Researcher: The target is nicotinamide-nucleotide amidase from Bacteroidota: MPSKLILDCSKTLKKRGLTIAFAESATAGRLASEFSLCPDSGGMLKGGLVCYDAQVKECVLGVDPGLIQQFTPESEEVTRELAFRLRDLISSDIQVAVTGLTTPGGSETPQKPVGTIFIHILIKDRSVAIRKVFEGSPEQIVLSAADLAAKTIMGELETM

The starting minibinder is: PPLVENPDPDLVGRTVLVYDLTLGRTREAEVVRVDDDGDVFFVWRGDDPNIPFMYDVDIYEAD

Predicted structure:
């Protein structure tokens, strides 16, 4: 079952006639999957791309390799670019891009520990950039990121 | 400067100090939203106001 936040976000999107697409690195398709389990998900879910490997970010989404080299694949800057590039790939009203570190062995540092998630959300001509460190298992971190994305979308839509 | 404890919606419109990880220094920001978990959404002074940020870092009063 999707969380209450994801269910409520899906209802909000359908009520407003808005569509959503995902560019997912660390979450590896789990955000799109959780949204797909909502009632009548075809009314709002357009699709997404699992851009796990940096080469997929570069070759499929056209993210500049220099940007990835400068900031690492798990960064605010790369996550923002993923969201903008996704907008060009999949026609949708809302684009959600996620990178981060759910397990050891990546670009973690003391300032970017395992559990660090970057989210960038484009809603028409607005955007929101998020950095949050979650605790828990890799799955708990991924599901927490999904909930935060859903909550943030609803919060931003209330101000529009 | 004093730490902002237990942020709430009364903070919206006020200036706070936030550490900018990219620049490696503290900058002024305007609070634009606080959610029911106390997460603070802000826009940097001098940057595009259509790009709010939410960081899980300590937020400080500007004055």
């Amino acid at each position: 079952m999707p969380s209450k936040l994801i269910l409520d976000c899906s209802k909000t999107l359908k009520k407003r006639g808005l569509t959503i697409a995902f560019a997912e690195s660390a979450t590896a398709g789990r955000l799109a999957s959780e949204f797909s389990l909502c009632p009548d998900s075809g009314g709002m879910l357009k699709g997404g791309l699992v851009c796990y490997d940096a080469q997929v970010k570069e070759c499929v989404l056209g993210v500049d390799p220099g940007l990835i080299q400068q900031f690492t694949p798990e960064s605010e800057e790369v996550t923002r670019e993923l969201a903008f590039r996704l907008r060009d790939l999949i026609s949708s009203d809302i684009q959600v891009a996620v990178t981060g570190l759910t397990t050891p062995g990546g670009s973690e540092t003391p300032q970017k520990p395992v559990g660090t998630i970057f989210i960038h959300i484009l809603i028409k001509d607005r955007s929101v950039a998020i950095r949050k460190v979650f605790e828990g298992s890799p799955e708990q971190i991924v599901l927490s990121a999904a909930d935060l994305a859903a909550k943030t979308i609803m919060g931003e839509l209330e101000t529009m | 400067p004093p730490l902002v404890e237990n942020p709430d919606p009364d903070l919206v419109g006020r200036t706070v100090l936030v550490y900018d990880l990219t620049l490696g220094r503290t900058r002024e920001a305007e609070v634009v939203r606080v959610d029911d978990d106390g997460d603070v959404f802000f826009v940097w002074r001098g940057d595009d106001p259509n790009i709010p940020f939410m960081y899980d870092v300590d937020i400080y009063e500007a004055d």

Modeller: All structures and binding changes here come from computational prediction, not laboratory measurement.

Researcher: What happens with R to W at position 33, F to L at 42 and Y to E at 55?

Modeller: This variant is predicted to bind much more tightly and becomes the current lead. On binder strand 2, W33 trades a salt bridge with target E156 for a hydrogen bond, and its broad ring covers helix residues T152, G155 and T159. Binder L42 makes no steady contact, while E55 loses tyrosine's packing and approaches the like charge of target E76. Tryptophan seems the likeliest contributor, though it isn't isolated.

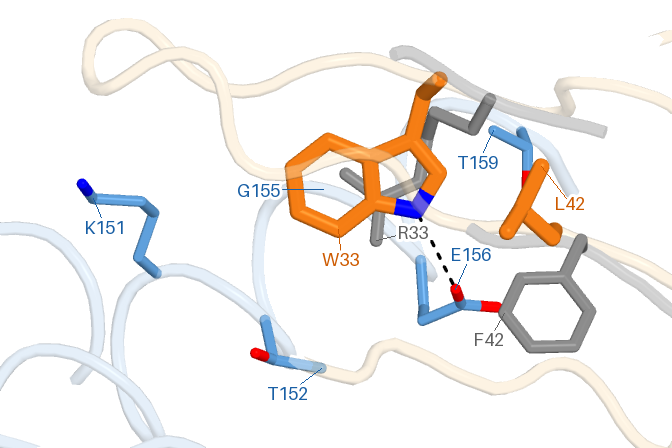
R to W at 33 and F to L at 42, with target T152, G155, E156 and T159; old side chains are gray, new ones orange and target residues blue. Each close-up shows one of several predicted models, with close polar atoms joined by dashes; the discussion ignores those that don't recur across predictions.

Researcher: And D to Y at position 39, N to Y at 50 and P to V at 52?

Modeller: It is a far poorer predicted binder, with no reliable placement. In the current lead, D39 forms a salt bridge with target K132, while N50 and P52 pair backbones with target S127 and A129. Which change disrupts binding is unclear.

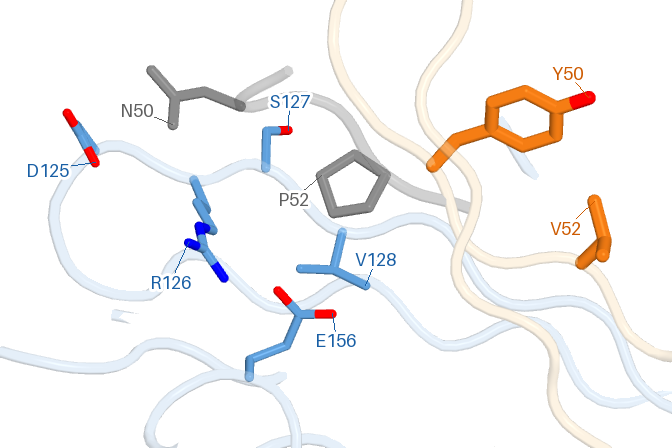
N to Y at 50 and P to V at 52, overlaid on the earlier pose, with target D125 to V128.

Researcher: What about I to A at position 51 and D to F at 56?

Modeller: That is predicted to be very damaging. Binder position 51 only grazes target S127 either way. Loop residue F56 keeps its backbone bond to target R131, but packs against V133 instead of hydrogen bonding to its backbone, suggesting that polar contact matters.

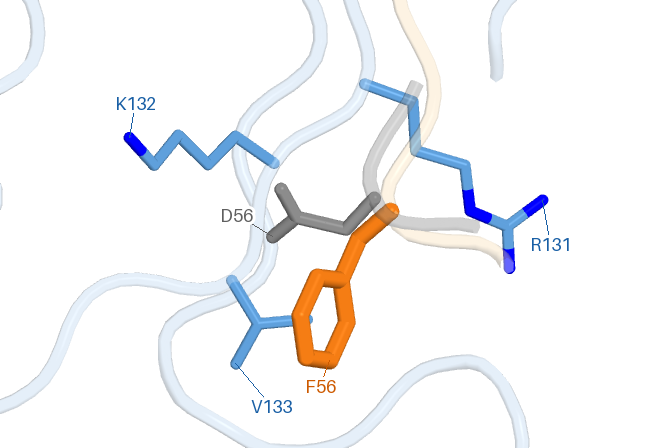
D to F at 56, with target R131, K132 and V133.

Researcher: Suppose D to F at position 56 comes with W to R at 33 and E to F at 55?

Modeller: It is far inferior by the score. Both phenylalanines find packing, but binder R33 gives up tryptophan's helix coverage for a salt bridge. The binder shifts, and its D35 and D36 lose their salt bridges to target K151.

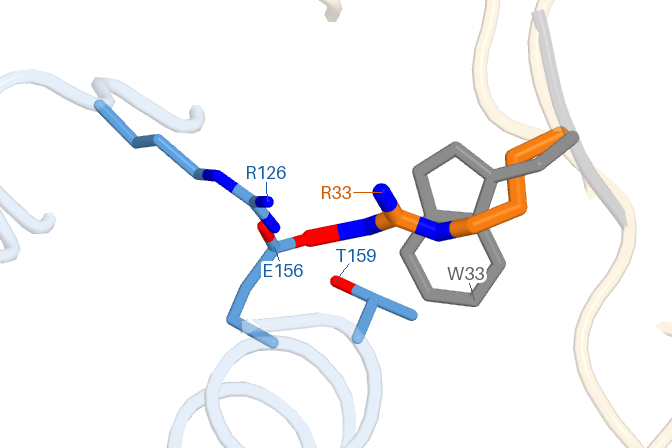
W to R at 33, with the old binder overlaid on the new pose and target R126, E156 and T159.

Researcher: How about D to E at position 37, D to R at 39 and N to S at 50?

Modeller: It is predicted to bind much more weakly, and its pose is uncertain. Binder D37 and D39 pair with target K151 and K132 in the current lead, so arginine at 39 may replace attraction with repulsion.

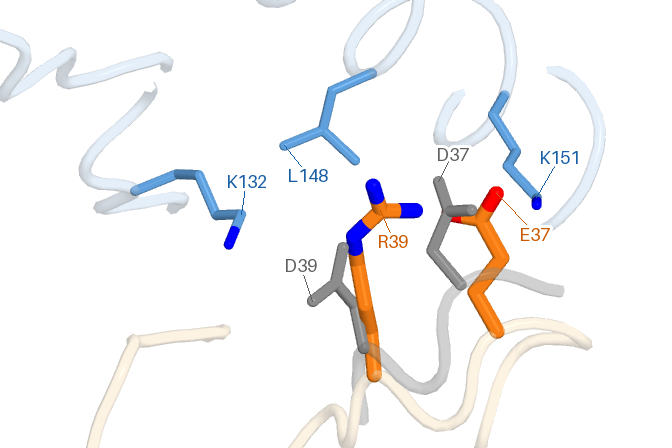
D to R at 39 and D to E at 37, with target K132, L148 and K151.

Researcher: And N to A at position 6, M to F at 54 and D to F at 56?

Modeller: These are predicted to be highly damaging, leaving no dependable pose. Binder N6 has no steady contact, but M54, on strand 4, lies against target I130, K132 and L148. A rigid ring may fit poorly there, although losing binder D56 could suffice.

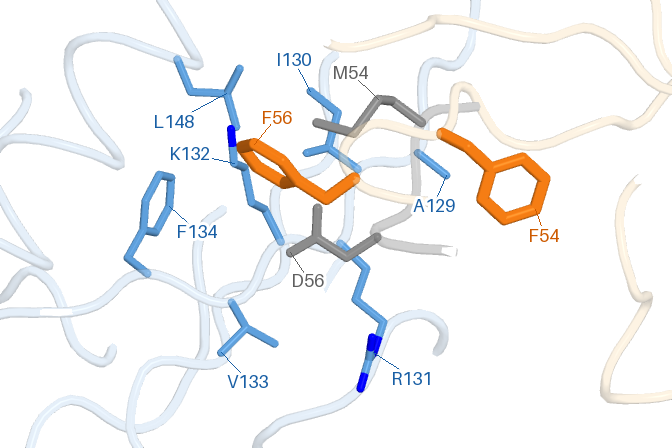
M to F at 54 and D to F at 56, overlaid on the earlier pose, with target A129 to F134 and L148.

Researcher: What of W to R at position 33, P to R at 52 and M to E at 54?

Modeller: Together they are predicted to be tolerated, about level with the current lead, which stays. Binder R33 and R52 form salt bridges with target E156, and binder E54 with target K132, while backbone pairing holds. Matched charges may offset the lost packing.

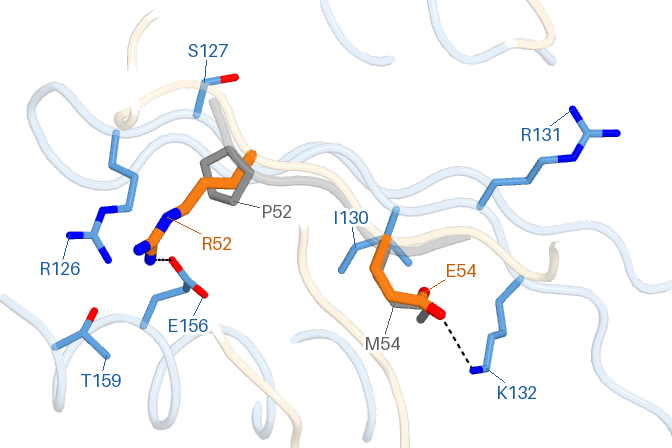
P to R at 52 and M to E at 54, with target R126, K132 and E156.

Researcher: And P to F at position 52 with D to V at 56?

Modeller: That is a much poorer predicted binder, without a trustworthy placement. Phenylalanine may crowd the spot where proline meets target V128, and valine lacks aspartate's hydrogen-bonding side chain. Either could be responsible.

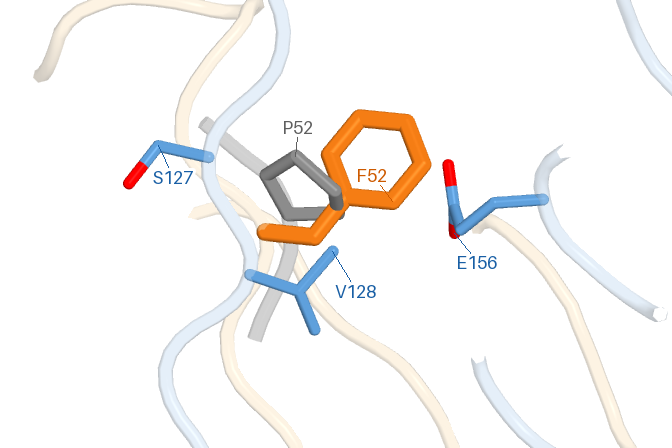
P to F at 52, with target S127, V128 and E156.

Researcher: What about E to R at position 30 and P to V at 52?

Modeller: This variant is superior by the score and becomes the current lead. Binder position 30 has no steady contact either way. On strand 4, V52 keeps proline's contacts and adds packing against target R126 and a backbone bond to S127. Valine has the backbone NH that proline lacks, which plausibly extends the strand pairing.

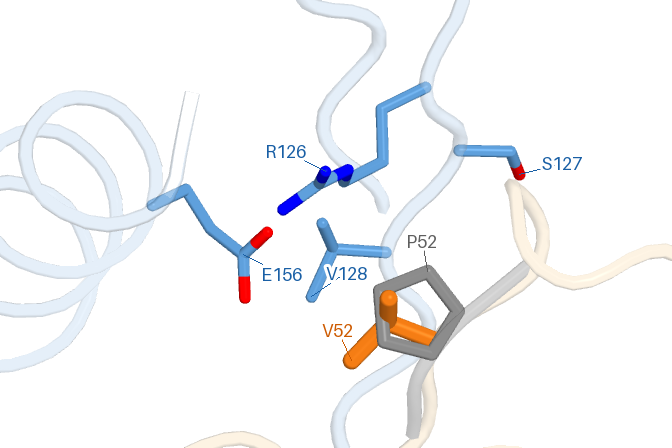
P to V at 52, with target R126, S127, V128 and E156.

Researcher: Then W to N at position 33, D to V at 36 and D to W at 39?

Modeller: It is predicted to bind far more weakly. Binder N33 loses hold of the target helix, salt bridges to target K151 and K132 disappear from positions 36 and 39, and the pose moves. Binder W39 rests against target K132 and L148, apparently without compensating.

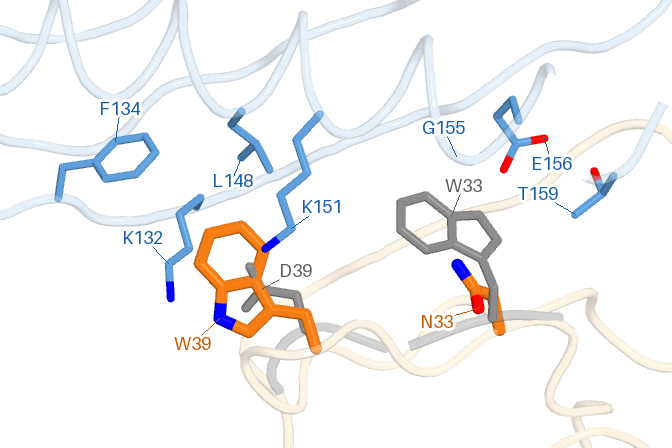
W to N at 33 and D to W at 39, with target K132, L148, G155 and E156.

Researcher: How do W to R at position 33, F to I at 41 and M to V at 54 fare?

Modeller: They are predicted to be severely damaging, with no settled pose. Binder F41, on strand 3, normally covers target V128, I130 and T152. Shrinking it and M54 while removing tryptophan probably strips away too much hydrophobic packing.

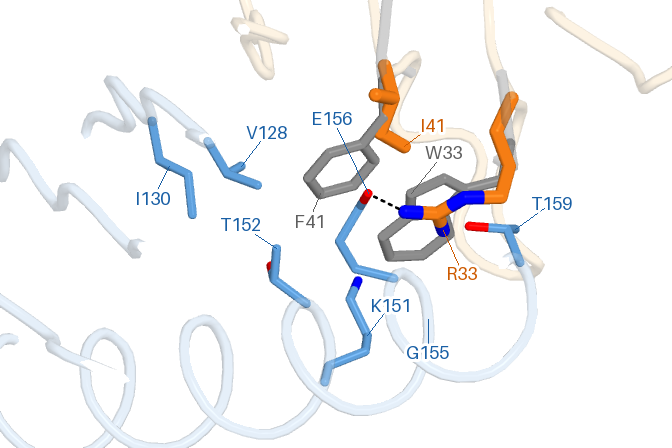
W to R at 33 and F to I at 41, with target V128, I130, T152 and E156.

Researcher: And F to K at position 41, N to D at 50 and V to R at 52?

Modeller: This is far inferior by the score and cannot be placed reliably. Binder K41 would bring charge onto a largely nonpolar patch, and binder D50 could repel target D125. Arginine at 52 appears in a tolerated variant, so it is less suspect.

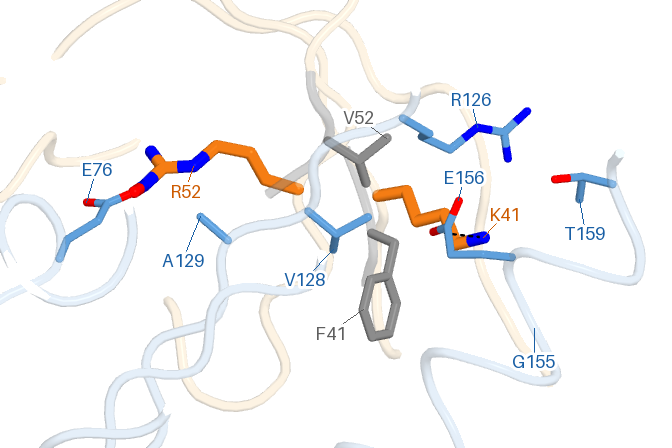
V to R at 52 and F to K at 41, with target R126, V128 and E156.

Researcher: What about N to H at position 50 and M to L at 54?

Modeller: It is a much poorer predicted binder, and the pose is unresolved. Histidine may disturb the loop's fit at target D125 and S127, or branched leucine may fit worse than flexible methionine against target I130.

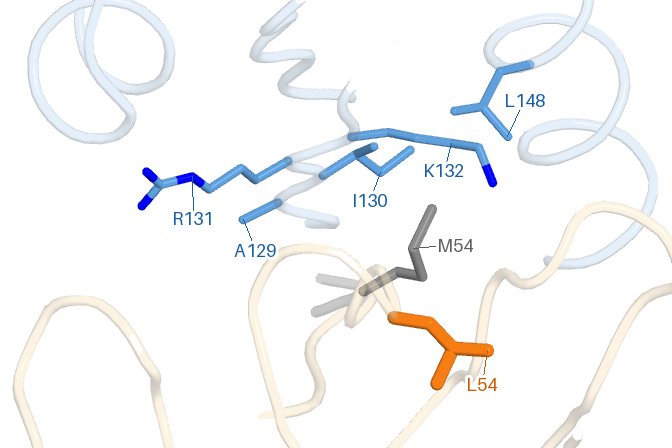
M to L at 54, overlaid on the earlier pose, with target I130, K132 and L148.

Researcher: And D to S at position 36, D to G at 39 and F to N at 53?

Modeller: It is predicted to bind much more weakly, with no convincing pose. Binder F53 only brushes target A129, so losing the acids paired with target K151 and K132 seems the likelier cause.

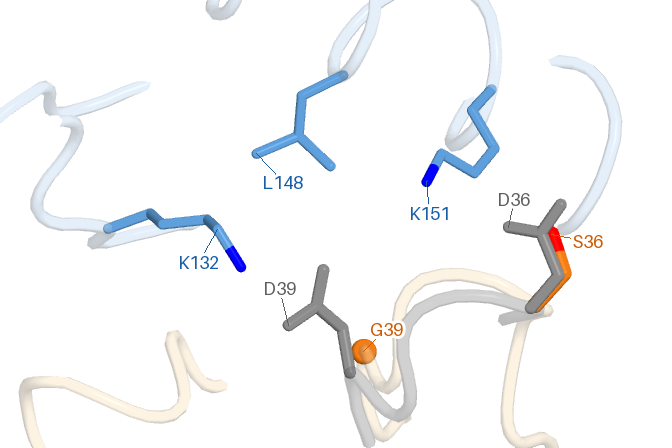
D to G at 39 and D to S at 36, overlaid on the earlier pose, with target K132 and K151.

Researcher: Along strand 4, what of I to Y at position 51, V to M at 52 and F to L at 53?

Modeller: That is inferior by the score. Binder Y51 gains packing and a hydrogen bond to target E76, M52 retains the backbone pairing, and L53 stays peripheral. However, binder W33 loses packing against target E156 and T159, and binder D36 its salt bridge, perhaps outweighing those gains.

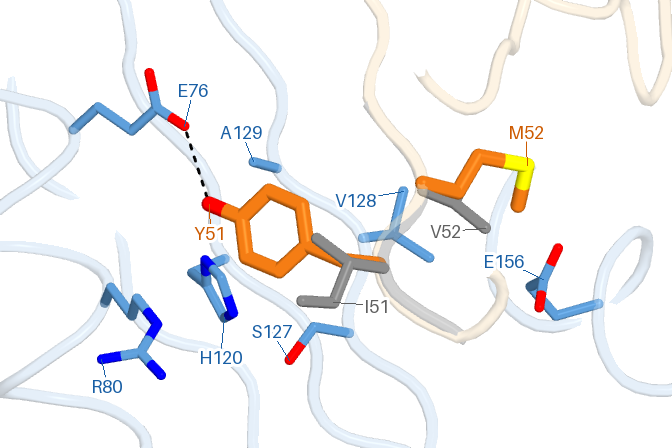
V to M at 52 and I to Y at 51, with target E76, R80, H120 and V128.

Researcher: How about T to R at position 22, I to D at 51 and F to V at 53?

Modeller: This is a better predicted binder and becomes the current lead. Loop residue R22 just reaches target E76 and E77, while binder D51 and V53 skim the surface like their predecessors. These faint contacts don't explain the gain. It may be indirect, as binder V52 adds packing against target E156, and binder E55 a backbone hydrogen bond to target R131.

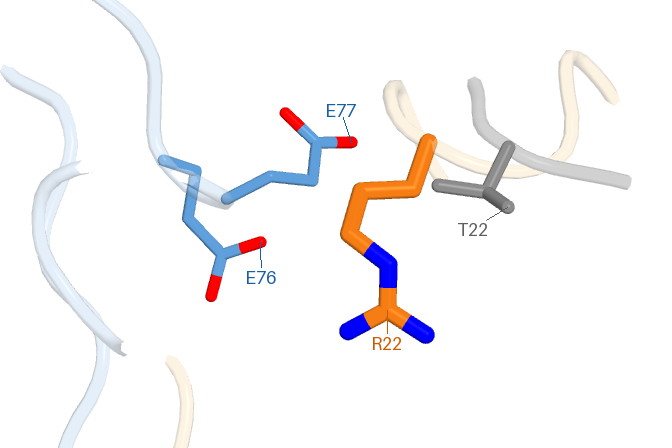
T to R at 22, with target E76 and E77.

Researcher: And D to E at position 10 with R to K at 14?

Modeller: The pair is predicted to be tolerated, with no clear difference, so the current lead stays. These loop and strand 1 positions keep their charges and have no steady target contact before or after.

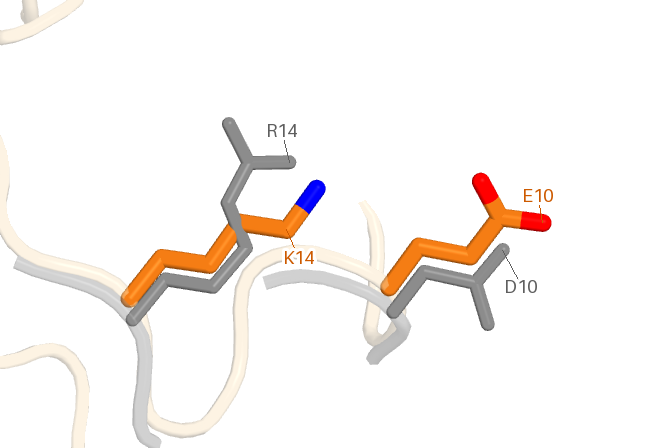
D to E at 10 and R to K at 14, with no target residue close enough to draw.

Researcher: Which design is best overall?

Modeller: The one carrying R22, R30, W33, L42, D51, V52, V53 and E55. It has a confidently modelled interface and is predicted to bind far more tightly than the start: PPLVENPDPDLVGRTVLVYDLRLGRTREARVVWVDDDGDVFLVWRGDDPNDVVMEDVDIYEAD

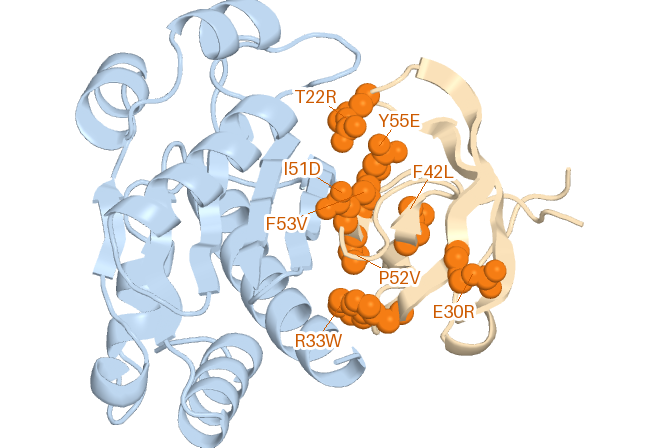
The final complex, with the target pale blue, the binder pale orange and changed side chains as orange spheres.

Researcher: What does this target want from a binder?

Modeller: The predictions favor backbone pairing of binder positions 50, 52, 54 and 56 along target S127 to V133, with valine preferred over proline at 52. Beside that strand, they favor hydrophobic packing from binder W33 on the target helix, and from F41 and M54 around target I130, though a charged combination at 33, 52 and 54 is tolerated. They also favor binder acids at 35, 37 and 39 facing target K151 and K132.

Because changes come in groups, individual preferences remain inferences. Still, every variant replacing binder D39, F41, N50 or D56 fares far worse. The predictions favor keeping those four, and especially avoiding hydrophobic side chains in place of the two aspartates.